The target was a CRISPR-associated Cse2 family protein from an unclassified Nocardiopsis; Cse2 proteins are subunits of the Cascade complex, which uses CRISPR RNA to recognize foreign DNA.

Target sequence: MSQTEQPSRHQWERFSLTDSQAGRVLADLRRGLGREAGDVPEMWTYYTTLDKEGRRTAALKAEHAALSLFGVHQQSQRTPMHRPGVGLGEAALNLYLLASANQDAIDGRMNMIATSTDSIELFGHLRGLVTLLREQAQPLDYTQLFRDLRYWDDAQRRPSIRRRWGGQYTDWHKRNASASTPARDNA

The binder was a 121-residue nanobody, numbered here sequentially along the chain rather than by an antibody scheme.

Starting design: QVQLQESGGGLVQAGGSLRLSCAASRSDIDFNNMNWYRQPPGMQRELVATIKRNGKTDYADSVKGRFTISRDRARNTVYLQMNSLKPEDTGVYYCNAPGRDRETARVYQYWGQGTQVTVSS

A model of the two together, with the target as the first chain:
Amino acid sequence: MSQTEQPSRHQWERFSLTDSQAGRVLADLRRGLGREAGDVPEMWTYYTTLDKEGRRTAALKAEHAALSLFGVHQQSQRTPMHRPGVGLGEAALNLYLLASANQDAIDGRMNMIATSTDSIELFGHLRGLVTLLREQAQPLDYTQLFRDLRYWDDAQRRPSIRRRWGGQYTDWHKRNASASTPARDNA
Amino acid sequence: QVQLQESGGGLVQAGGSLRLSCAASRSDIDFNNMNWYRQPPGMQRELVATIKRNGKTDYADSVKGRFTISRDRARNTVYLQMNSLKPEDTGVYYCNAPGRDRETARVYQYWGQGTQVTVSS
């Protein structure tokens, strides 16, 4: 079986903290910030969605954005910041629960994310959120983020994406644990 | 034992001082920021002070300059030094810490049982 026939994994799924090239990889990914998908040669080998016709598809744009954000998020971290299952709304909820005096700011950021009118506006707000995630070493599912970004400009798909983020984010009332009752009582 | 344990509450005259402490220990939970809340009689619980992982502190306006939050990182213990106490500082003081479950990456809120502080005039 050739390498070109293996299931493609995105760079955030393949990334290794112990790789001698880890810092170079992340620096290359950050070169994509503020640049169009496909226009940064240092990033070409990291895409799974760049085809031989060089088309700037929704998939390529979404992967470019996710790669650039991952490069920021993983910088100077001792643990992986890509974590399957931690959707955008759940990651923001983790920030919200960590914020004592700043919860309104997290609410505001999620409102701006959820009401973004296109993927370009969304990316700008995501940069801000990812900066906070990095500061608190809070992970995010970059594979799900890529899928959400890929379809954010689709008017038929955007509402369900927004609802999923909202459902994840508003689960805060289920995150209380008493001093005498651990969160995993039924174990 | 998964819990936050407050101590140091009691009865004190106005102008007096108390020091509250809160120990938090659990090897499978990553406690990051730590907070003190209080619940005055007949009122809702309110945030009093916070200390973040990086040591930055923040205070409610009503206690600024009189209360000091501090943290022993090695023991995951937070302290609240309360000086120049007033009758309006009376209430149940709760230690609170969001903690990340290392296995699931989910953040949960952990609360102590509370310690009574009564400031008499």
């Amino acid at each position: 079986m050739s390498q070109t026939e293996q299931p493609s994994r995105h760079q955030w799924e393949r990334f290794s903290l112990t790789d001698s090239q880890a810092g170079r990889v992340l620096a290359d990914l950050r070169r994509g910030l503020g640049r169009e998908a496909g226009d940064v040669p240092e990033m070409w080998t990291y895409y799974t969605t760049l085809d031989k016709e060089g088309r700037r598809t929704a998939a390529l744009k979404a992967e470019h954005a996710a790669l650039s954000l991952f490069g920021v998020h993983q910088q100077s971290q001792r643990t992986p910041m890509h974590r399957p299952g931690v959707g955008l709304g759940e990651a923001a909820l983790n920030l919200y629960l960590l914020a004592s005096a700043n919860q309104d700011a997290i609410d505001g950021r999620m409102n701006m994310i959820a009401t973004s009118t296109d993927s370009i506006e969304l990316f700008g707000h995501l940069r801000g959120l990812v900066t906070l995630l990095r500061e608190q070493a809070q992970p995010l599912d970059y594979t799900q983020l890529f899928r959400d970004l890929r379809y954010w400009d689709d008017a038929q798909r955007r509402p369900s994406i927004r609802r999923r983020w909202g459902g994840q984010y508003t689960d805060w009332h289920k995150r209380n644990a008493s001093a005498s009752t651990p969160a995993r009582d039924n174990a | 034992q998964v819990q936050l344990q407050e101590s140091g509450g009691g009865l004190v005259q106005a102008g007096g001082s108390l020091r509250l402490s809160c120990a938090a220990s659990r090897s499978d939970i990553d406690f990051n920021n730590m907070n003190w809340y209080r619940q005055p009689p007949g009122m809702q619980r309110e945030l009093v002070a916070t200390i973040k992982r990086n040591g930055k502190t923040d205070y409610a306006d009503s206690v600024k300059g009189r209360f000091t939050i501090s943290r022993d990182r090695a023991r995951n213990t937070v302290y609240l030094q309360m000086n120049s106490l007033k009758p309006e500082d009376t209430g149940v003081y709760y230690c609170n810490a969001p903690g990340r479950d290392r296995e699931t990456a989910r953040v949960y809120q952990y609360w102590g049982q509370g310690t009574q502080v009564t400031v008499s005039s």

Structures and effects alike were computed, the effects from interface scores, and none was tested by experiment. In the starting model, the nanobody sat on a helical surface and its neighboring loops, held mostly by CDR3. Binder Val107 lay at the center, against target Asn94, Leu97 and Leu98, while its backbone hydrogen-bonded to target Asn94 and Arg175. Beside it, binder Tyr108 covered target Arg175, Tyr110 rested on target Ala177, and the Gln109 side chain hydrogen-bonded to the backbone of target Leu97. Binder Arg106 formed a salt bridge with target Glu90 but also lay near the like-charged target Arg175. From CDR1, binder Asn32 and Asn33 met target Leu98, and Asn35 hydrogen-bonded to target Ser100. Each variant below carried two substitutions and was compared with the current lead, the best design up to that point.

The first variant combined Asp101Thr and Tyr108His, both in CDR3. Asp101 had no steady contact with the target, whereas Tyr108 lay across target Arg175. The pair ranked far worse, and the starting design remained the current lead. No reliable placement of the variant was predicted, so its new contacts are unknown. Histidine's smaller ring probably covered the arginine less well than tyrosine's.

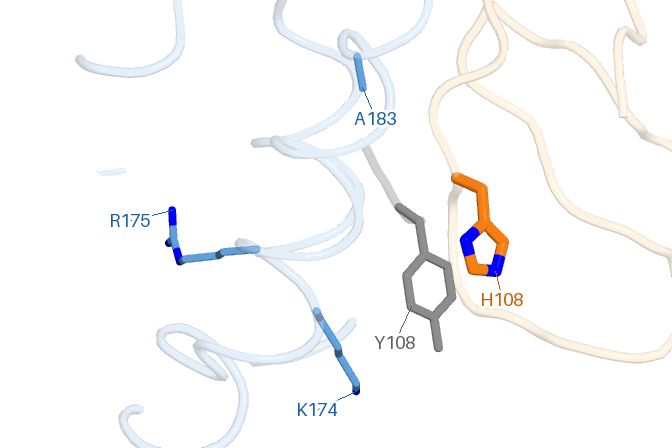
Close-up of Tyr108His near target Lys174, Arg175 and Ala183, with the old side chain gray, the new one orange and the target's residues blue. The close-ups each come from a single predicted structure, whose polar contacts are dashed; the text follows the consensus of the predictions, so the two can differ.

The next variant carried Val107Ser and Tyr110Arg. Val107 filled the central contact with target Asn94, Leu97 and Leu98, and Tyr110 rested on target Ala177. Predicted binding was much weaker, so the lead was unchanged. The model gave no dependable position for either new side chain. A likely reason is that small, polar serine suited the two target leucines poorly, though the contribution of Tyr110Arg cannot be separated.

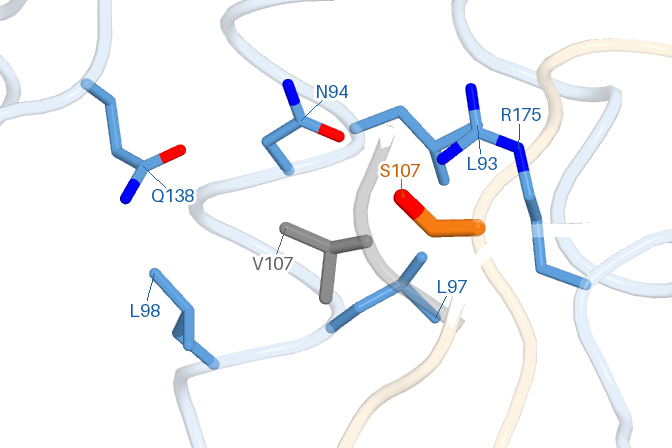
Close-up of Val107Ser, laid onto the earlier design's pose, near target Asn94, Leu97, Leu98 and Arg175.

Asn35Thr in CDR1 was then paired with Gln109Asp in CDR3. Asn35 hydrogen-bonded to target Ser100. The Gln109 side chain reached the backbone of target Leu97, while its own backbone paired with that of target Arg175 and Ala177. This variant was computed to be strongly unfavorable and was not carried forward. Its placement was too uncertain to read contacts from. Both substitutions removed a side-chain amide that had been hydrogen-bonding, which may have cost the interface, but the pair does not show which loss mattered more.

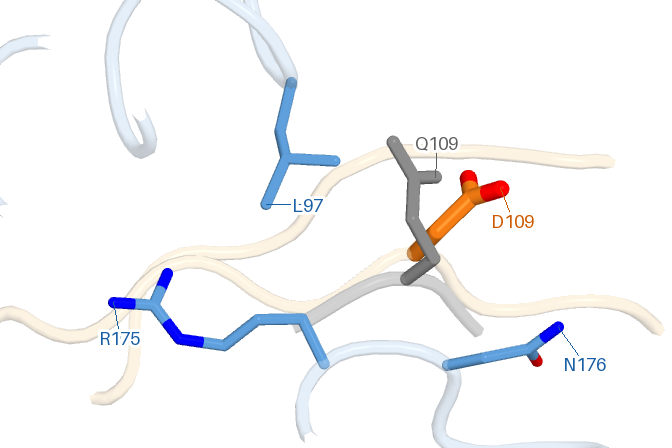
Close-up of Gln109Asp near target Leu97, Arg175 and Asn176.

Lys56Leu and Tyr108Glu came next. Lys56, in CDR2, made no steady contact; Tyr108 still covered target Arg175. The variant was expected to hurt binding badly, and the lead stood. Again, no trustworthy complex emerged. Glutamate carries the charge opposite to arginine's, so the result suggests that charge alone did not replace the broad aromatic surface of tyrosine.

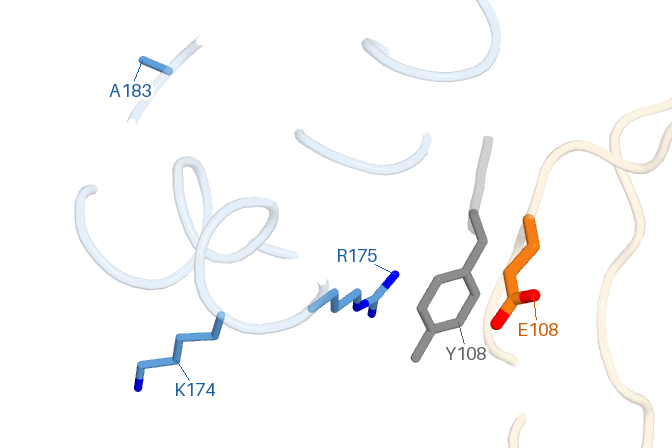
Close-up of Tyr108Glu near target Lys174, Arg175 and Ala183.

Another variant joined Arg26Trp, in CDR1, to Tyr108Thr. Arg26 had no steady target contact, while Tyr108 had its place against target Arg175. The pair ranked far worse, leaving the lead as it was. Where the new residues would sit could not be predicted with any assurance. Threonine is small and has no ring, so lost coverage of the arginine is a plausible cause, although a bulky tryptophan at position 26 may also have contributed.

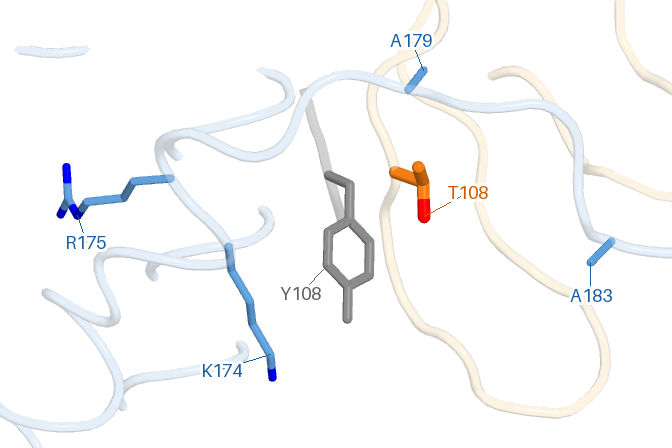
Close-up of Tyr108Thr near target Lys174, Arg175, Ala179 and Ala183.

Tyr108Lys and Gln109His changed two neighbors at once. Tyr108 lay on target Arg175; Gln109 contributed the side-chain bond to the backbone of target Leu97 and the backbone pairing with target Arg175 and Ala177. Predicted binding was far weaker, and neither substitution was kept. The predicted arrangement was not firm enough to describe. Lysine would have placed a second positive charge near target Arg175 in exchange for an aromatic ring, a likely penalty, but the histidine next to it clouds the attribution.

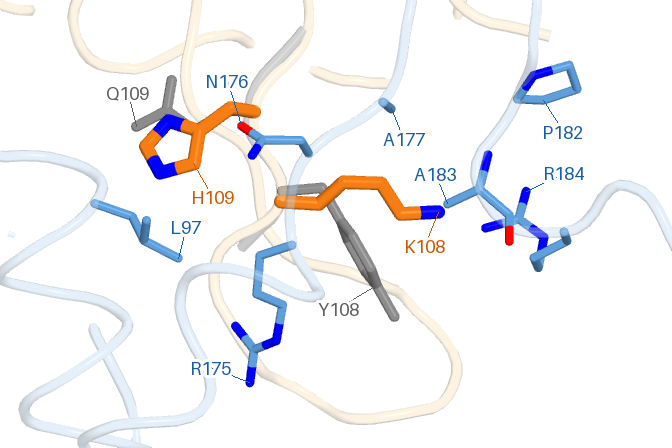
Close-up of Tyr108Lys and Gln109His, laid onto the earlier design's pose, near target Leu97, Arg175, Asn176 and Ala183.

Thr50Glu in CDR2 was combined with Asp101Asn in CDR3. Thr50 only grazed target Ser100, and Asp101 had no steady partner. The variant ranked worse, by a clear margin, and the lead did not change. Its contacts could not be assigned. Glutamate is larger than threonine and charged, so it may have fitted poorly beside the serine; the earlier contacts offer no explanation for an effect of Asp101Asn.

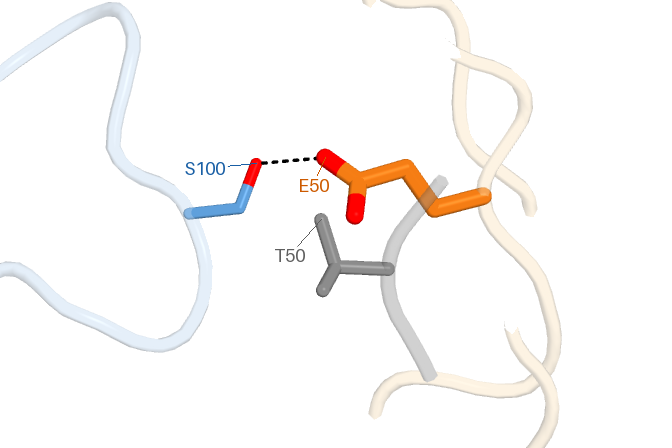
Close-up of Thr50Glu near target Ser100.

Arg102Gln and Ala105Gly altered the CDR3 stretch leading to Val107. Arg102 made only slight contact with target Arg83, and the backbone of Ala105 hydrogen-bonded to target Asn94. The pair was computed to be highly unfavorable and was dropped. No settled pose was available to compare. Glycine is more flexible than alanine, which may have loosened the loop. Losing a positive charge beside target Arg83 was not an obvious disadvantage, so the role of Arg102Gln remains unclear.

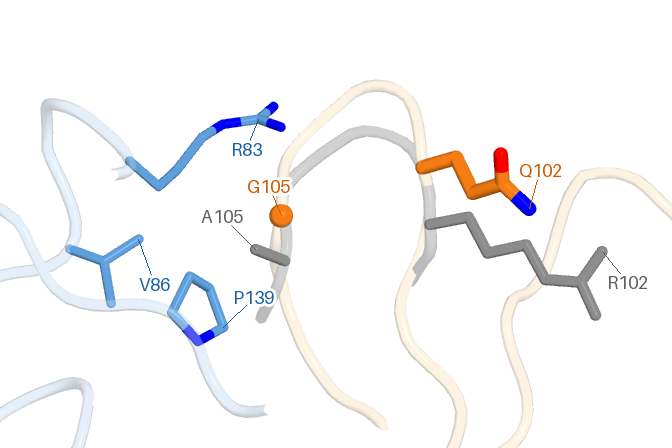
Close-up of Arg102Gln and Ala105Gly near target Arg83, Val86 and Pro139.

Asp58Asn, in CDR2, was tried with Tyr108Gly. Asp58 had no steady contact; Tyr108 held its position on target Arg175. This variant was expected to be much the poorer binder, and the starting design stayed in the lead. The new interface could not be modelled reliably. Glycine has no side chain to cover the arginine, which is the simplest likely reason, though Asp58Asn was not tested separately.

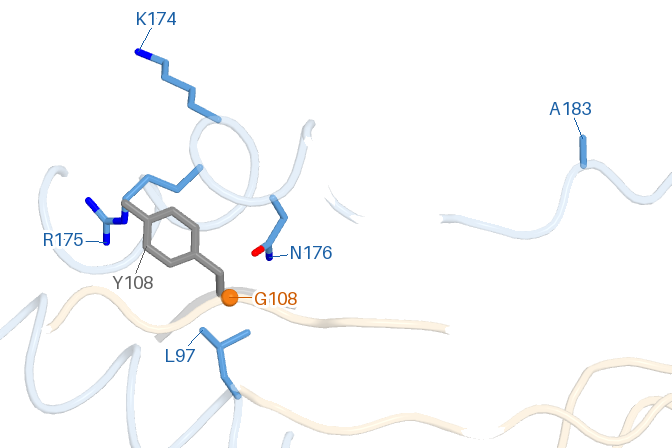
Close-up of Tyr108Gly near target Leu97, Lys174, Arg175 and Ala183.

In the following variant, Val107Lys was introduced with Tyr110Val. Val107 was the central nonpolar contact to target Asn94, Leu97 and Leu98, and Tyr110 touched target Ala177. The result ranked far worse, and both original residues were retained. The prediction left the new side chains without a credible location. A charged lysine probably suited the leucine-lined surface poorly; the loss of tyrosine's ring at position 110 may have added to the effect.

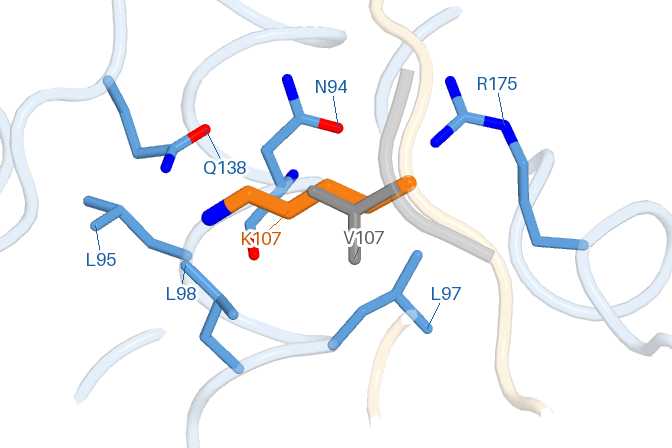
Close-up of Val107Lys, laid onto the earlier design's pose, near target Asn94, Leu97, Leu98 and Arg175.

Pro98Ala and Val107Ala trimmed two nonpolar residues. Pro98 lay against target Leu98, and Val107 against target Asn94, Leu97 and Leu98. Predicted binding was weaker, a plain loss, and the lead held. The variant's contacts could not be established. Alanine is nonpolar but smaller than either residue it replaced, so reduced hydrophobic contact is a reasonable inference, shared between the two positions.

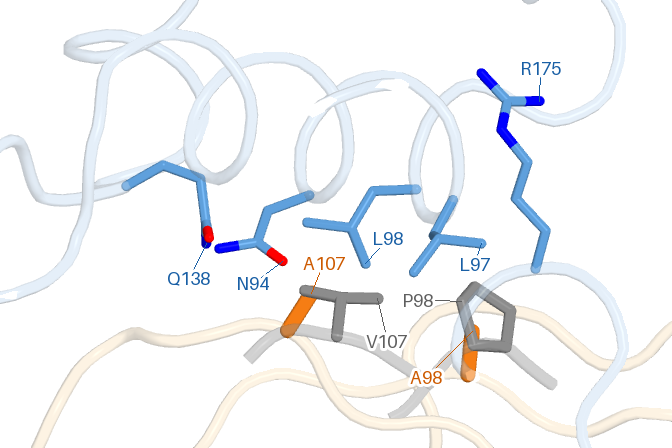
Close-up of Pro98Ala and Val107Ala near target Asn94, Leu97, Leu98 and Arg175.

Asn33Val was combined with Pro98Val. The Asn33 side chain hydrogen-bonded to the backbone of target Leu98, and Pro98 lay against that same leucine. This variant ranked better and became the current lead, with both valines carried forward. The binder shifted on the target. Val33 made only light contact with target Leu98 and Ser100, whereas Val98 rested on both target Leu97 and Leu98. The side chains of binder Arg100 and Gln109 gained hydrogen bonds to the backbone of target Gln136 and Lys174, and the backbone of Thr104 gained one to target Arg83. The backbone bond from Ala105 to target Asn94 was lost, as was the Arg106 salt bridge with target Glu90, along with its like-charge proximity to target Arg175. Wider nonpolar contact from Val98 may have helped, but the shift and the paired substitution prevent a firm assignment.

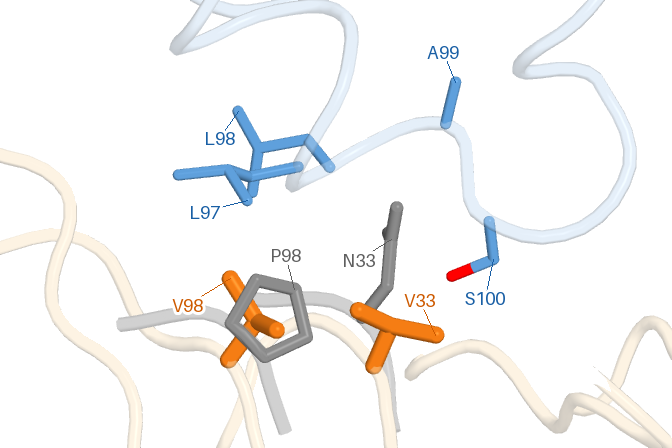
Close-up of Asn33Val and Pro98Val near target Leu97, Leu98 and Ser100.

Asp58Asn was then paired with Arg100Leu on this new lead. Asp58 now rested on target Ala101, and the Arg100 side chain hydrogen-bonded to both the backbone and the side chain of target Gln136. The pair was computed to be strongly favorable and was carried forward. Asn58 kept the contact with target Ala101, while Leu100 only skimmed target Leu98, Gln136 and Gln138, and the pose shifted again. Leucine may have suited the nonpolar neighborhood of target Leu98, but the listed contacts do not explain so large a gain, especially with hydrogen bonds given up.

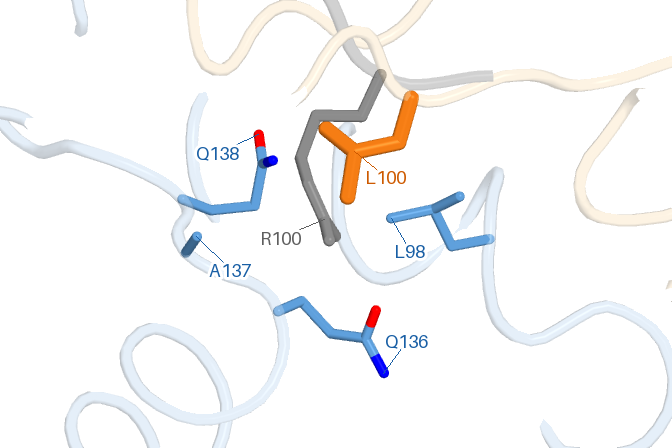
Close-up of Arg100Leu near target Leu98, Gln136, Ala137 and Gln138.

Asp30Asn and Gln109Tyr followed. Asp30 lightly touched target Asp185. The Gln109 side chain hydrogen-bonded to the backbone of target Lys174 and Arg175, and its backbone paired with that of target Ala179. The variant ranked far worse, so the lead was kept. Its pose was too doubtful for the contacts to be read. Tyrosine lacks glutamine's amide and is much bulkier, a likely reason for the loss. Removing a negative charge near target Asp185 would not by itself be expected to hurt.

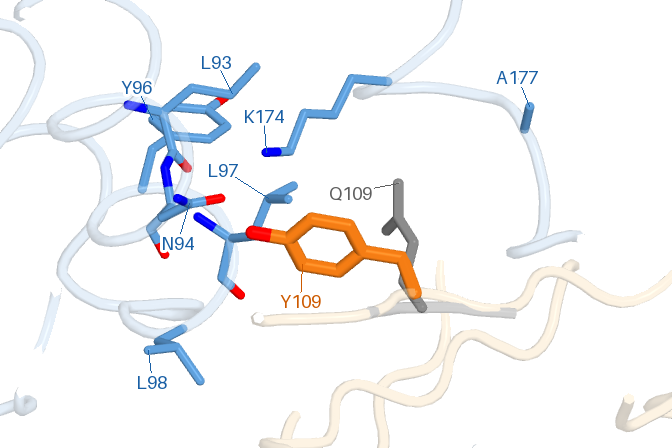
Close-up of Gln109Tyr, laid onto the earlier design's pose, near target Asn94, Leu97, Lys174 and Ala177.

Asn58Leu was tested with Asp101Arg. Asn58 rested on target Ala101, and Asp101, which had lacked a steady partner in the starting pose, now lay against target Arg184. The pair was computed to be unfavorable, and the lead remained in place. Leu58 kept its predecessor's contact with target Ala101, while Arg101 moved onto target Ala183. Exchanging an acid for a base close to target Arg184 probably replaced attraction with repulsion, although Asn58Leu was never separated from it.

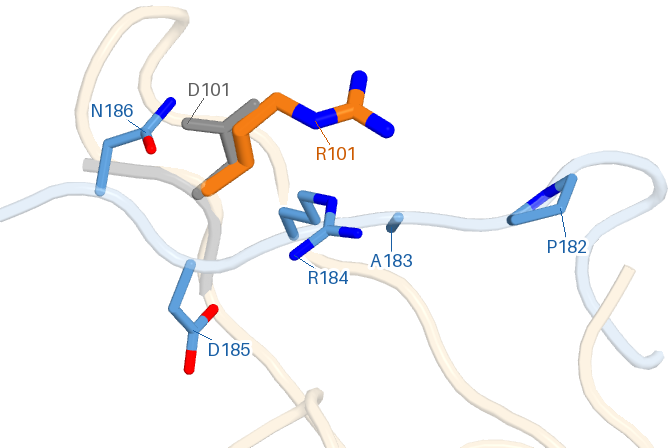
Close-up of Asp101Arg near target Ala183, Arg184 and Asp185.

Arg106Ala and Tyr110Arg came together next. Arg106 no longer had a steady contact in the lead. Tyr110 lay against target Ser178, Ala179 and Ala183, and its side chain hydrogen-bonded to the backbone of target Thr181. Predicted binding was weaker, and neither substitution was adopted. Ala106 just reached target Pro182, Arg110 hydrogen-bonded to the backbone of target Ala179, and the pose moved. The loss of tyrosine's broad contact was the likelier cause, since Arg106 had contributed little.

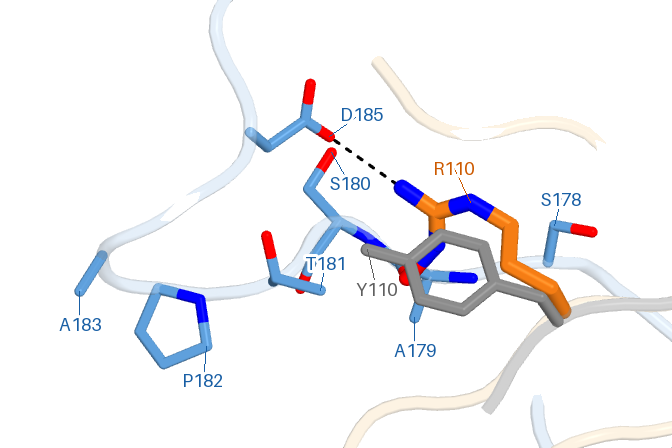
Close-up of Tyr110Arg near target Ser178, Ala179, Thr181 and Ala183.

Arg53Lys, in CDR2, was joined to Ala105Ile. Arg53 formed a salt bridge with target Asp185, and Ala105 rested on target Pro139. The variant ranked far worse, leaving the lead intact. Lys53 lost the salt bridge and merely brushed target Asn186 and Ala187, while Ile105 lay against target Thr79 and Ala137 instead of the proline. The broken salt bridge may account for part of the loss, even though lysine kept the positive charge; the bulk of isoleucine could account for the rest.

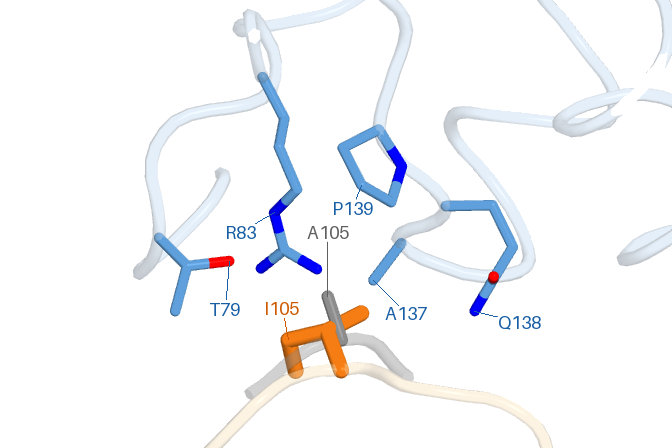
Close-up of Ala105Ile near target Thr79, Ala137 and Pro139.

Val33Asn, which restored the starting residue, was paired with Gly99Tyr. Val33 had only light contact with target Leu97, Leu98 and Ser100, and Gly99 had no steady contact. The pair ranked better, a plain gain, and both substitutions entered the lead. The Asn33 side chain hydrogen-bonded to the backbone of target Leu98 and also to target Ser100. Tyr99 hydrogen-bonded to target Arg184, and binder Tyr108 came to rest on target Ala179. These added polar contacts plausibly explain the improvement, but the share due to each substitution is unknown.

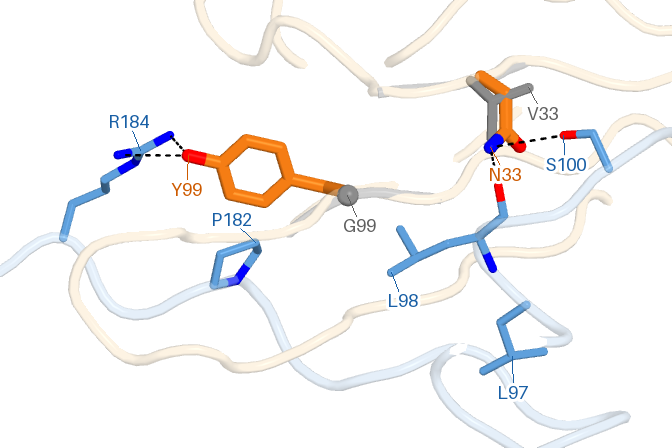
Close-up of Val33Asn and Gly99Tyr near target Leu97, Leu98, Ser100 and Arg184.

This was the best design overall, and it ranked far better than the starting one. It differed from the start by Asp58Asn, Pro98Val, Gly99Tyr and Arg100Leu.

Final design: QVQLQESGGGLVQAGGSLRLSCAASRSDIDFNNMNWYRQPPGMQRELVATIKRNGKTNYADSVKGRFTISRDRARNTVYLQMNSLKPEDTGVYYCNAVYLDRETARVYQYWGQGTQVTVSS

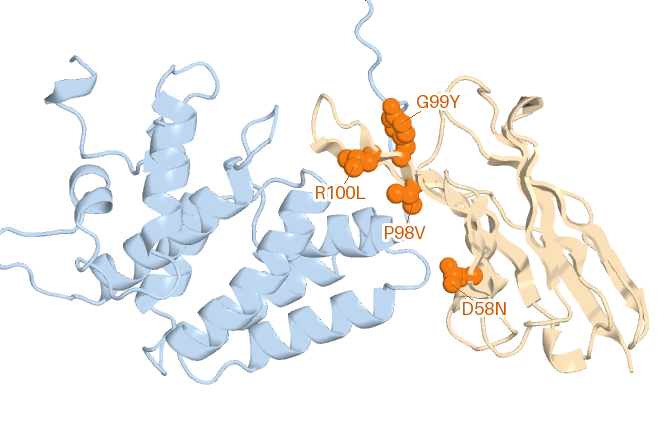
The whole final complex, with the target pale blue, the binder pale orange and the side chains that differ from the start shown as orange spheres.

Taken together, the predictions favored a nonpolar center bordered by specific hydrogen bonds. Binder Val107 sat on target Asn94, Leu97 and Leu98, and serine, lysine and alanine there all accompanied losses, so a nonpolar side chain larger than alanine appears to be needed. At position 98, valine accompanied a gain and alanine a loss. Leucine at position 100 belonged to the most strongly favored pair, but its own effect was not isolated.

Around that center, tyrosine was the best residue tried at position 108: histidine, glutamate, threonine, lysine and glycine all came with large losses, whatever their charge. Tyr110 likewise outperformed arginine and valine, and Gln109 outperformed aspartate, histidine and tyrosine, consistent with a need for its amide. Every one of these tests included a second substitution, so the patterns are stronger than any single comparison.

At position 33, valine arrived with one gain and left with another; asparagine is favored for its hydrogen bonds to target Leu98 and Ser100, with some doubt. Tyrosine at position 99 offers a polar contact to target Arg184. Asp101 is best left alone, since threonine, asparagine and arginine all accompanied losses. Alanine suited position 105 better than glycine or isoleucine, and Arg53 better than lysine, again only in paired tests. Asparagine at position 58 appeared in both a losing and a winning pair, so it is tolerated in the right setting but not proven helpful. For this target, the predictions advise against putting charge or small polar groups over the two leucines, shrinking the tyrosines, or replacing Gln109.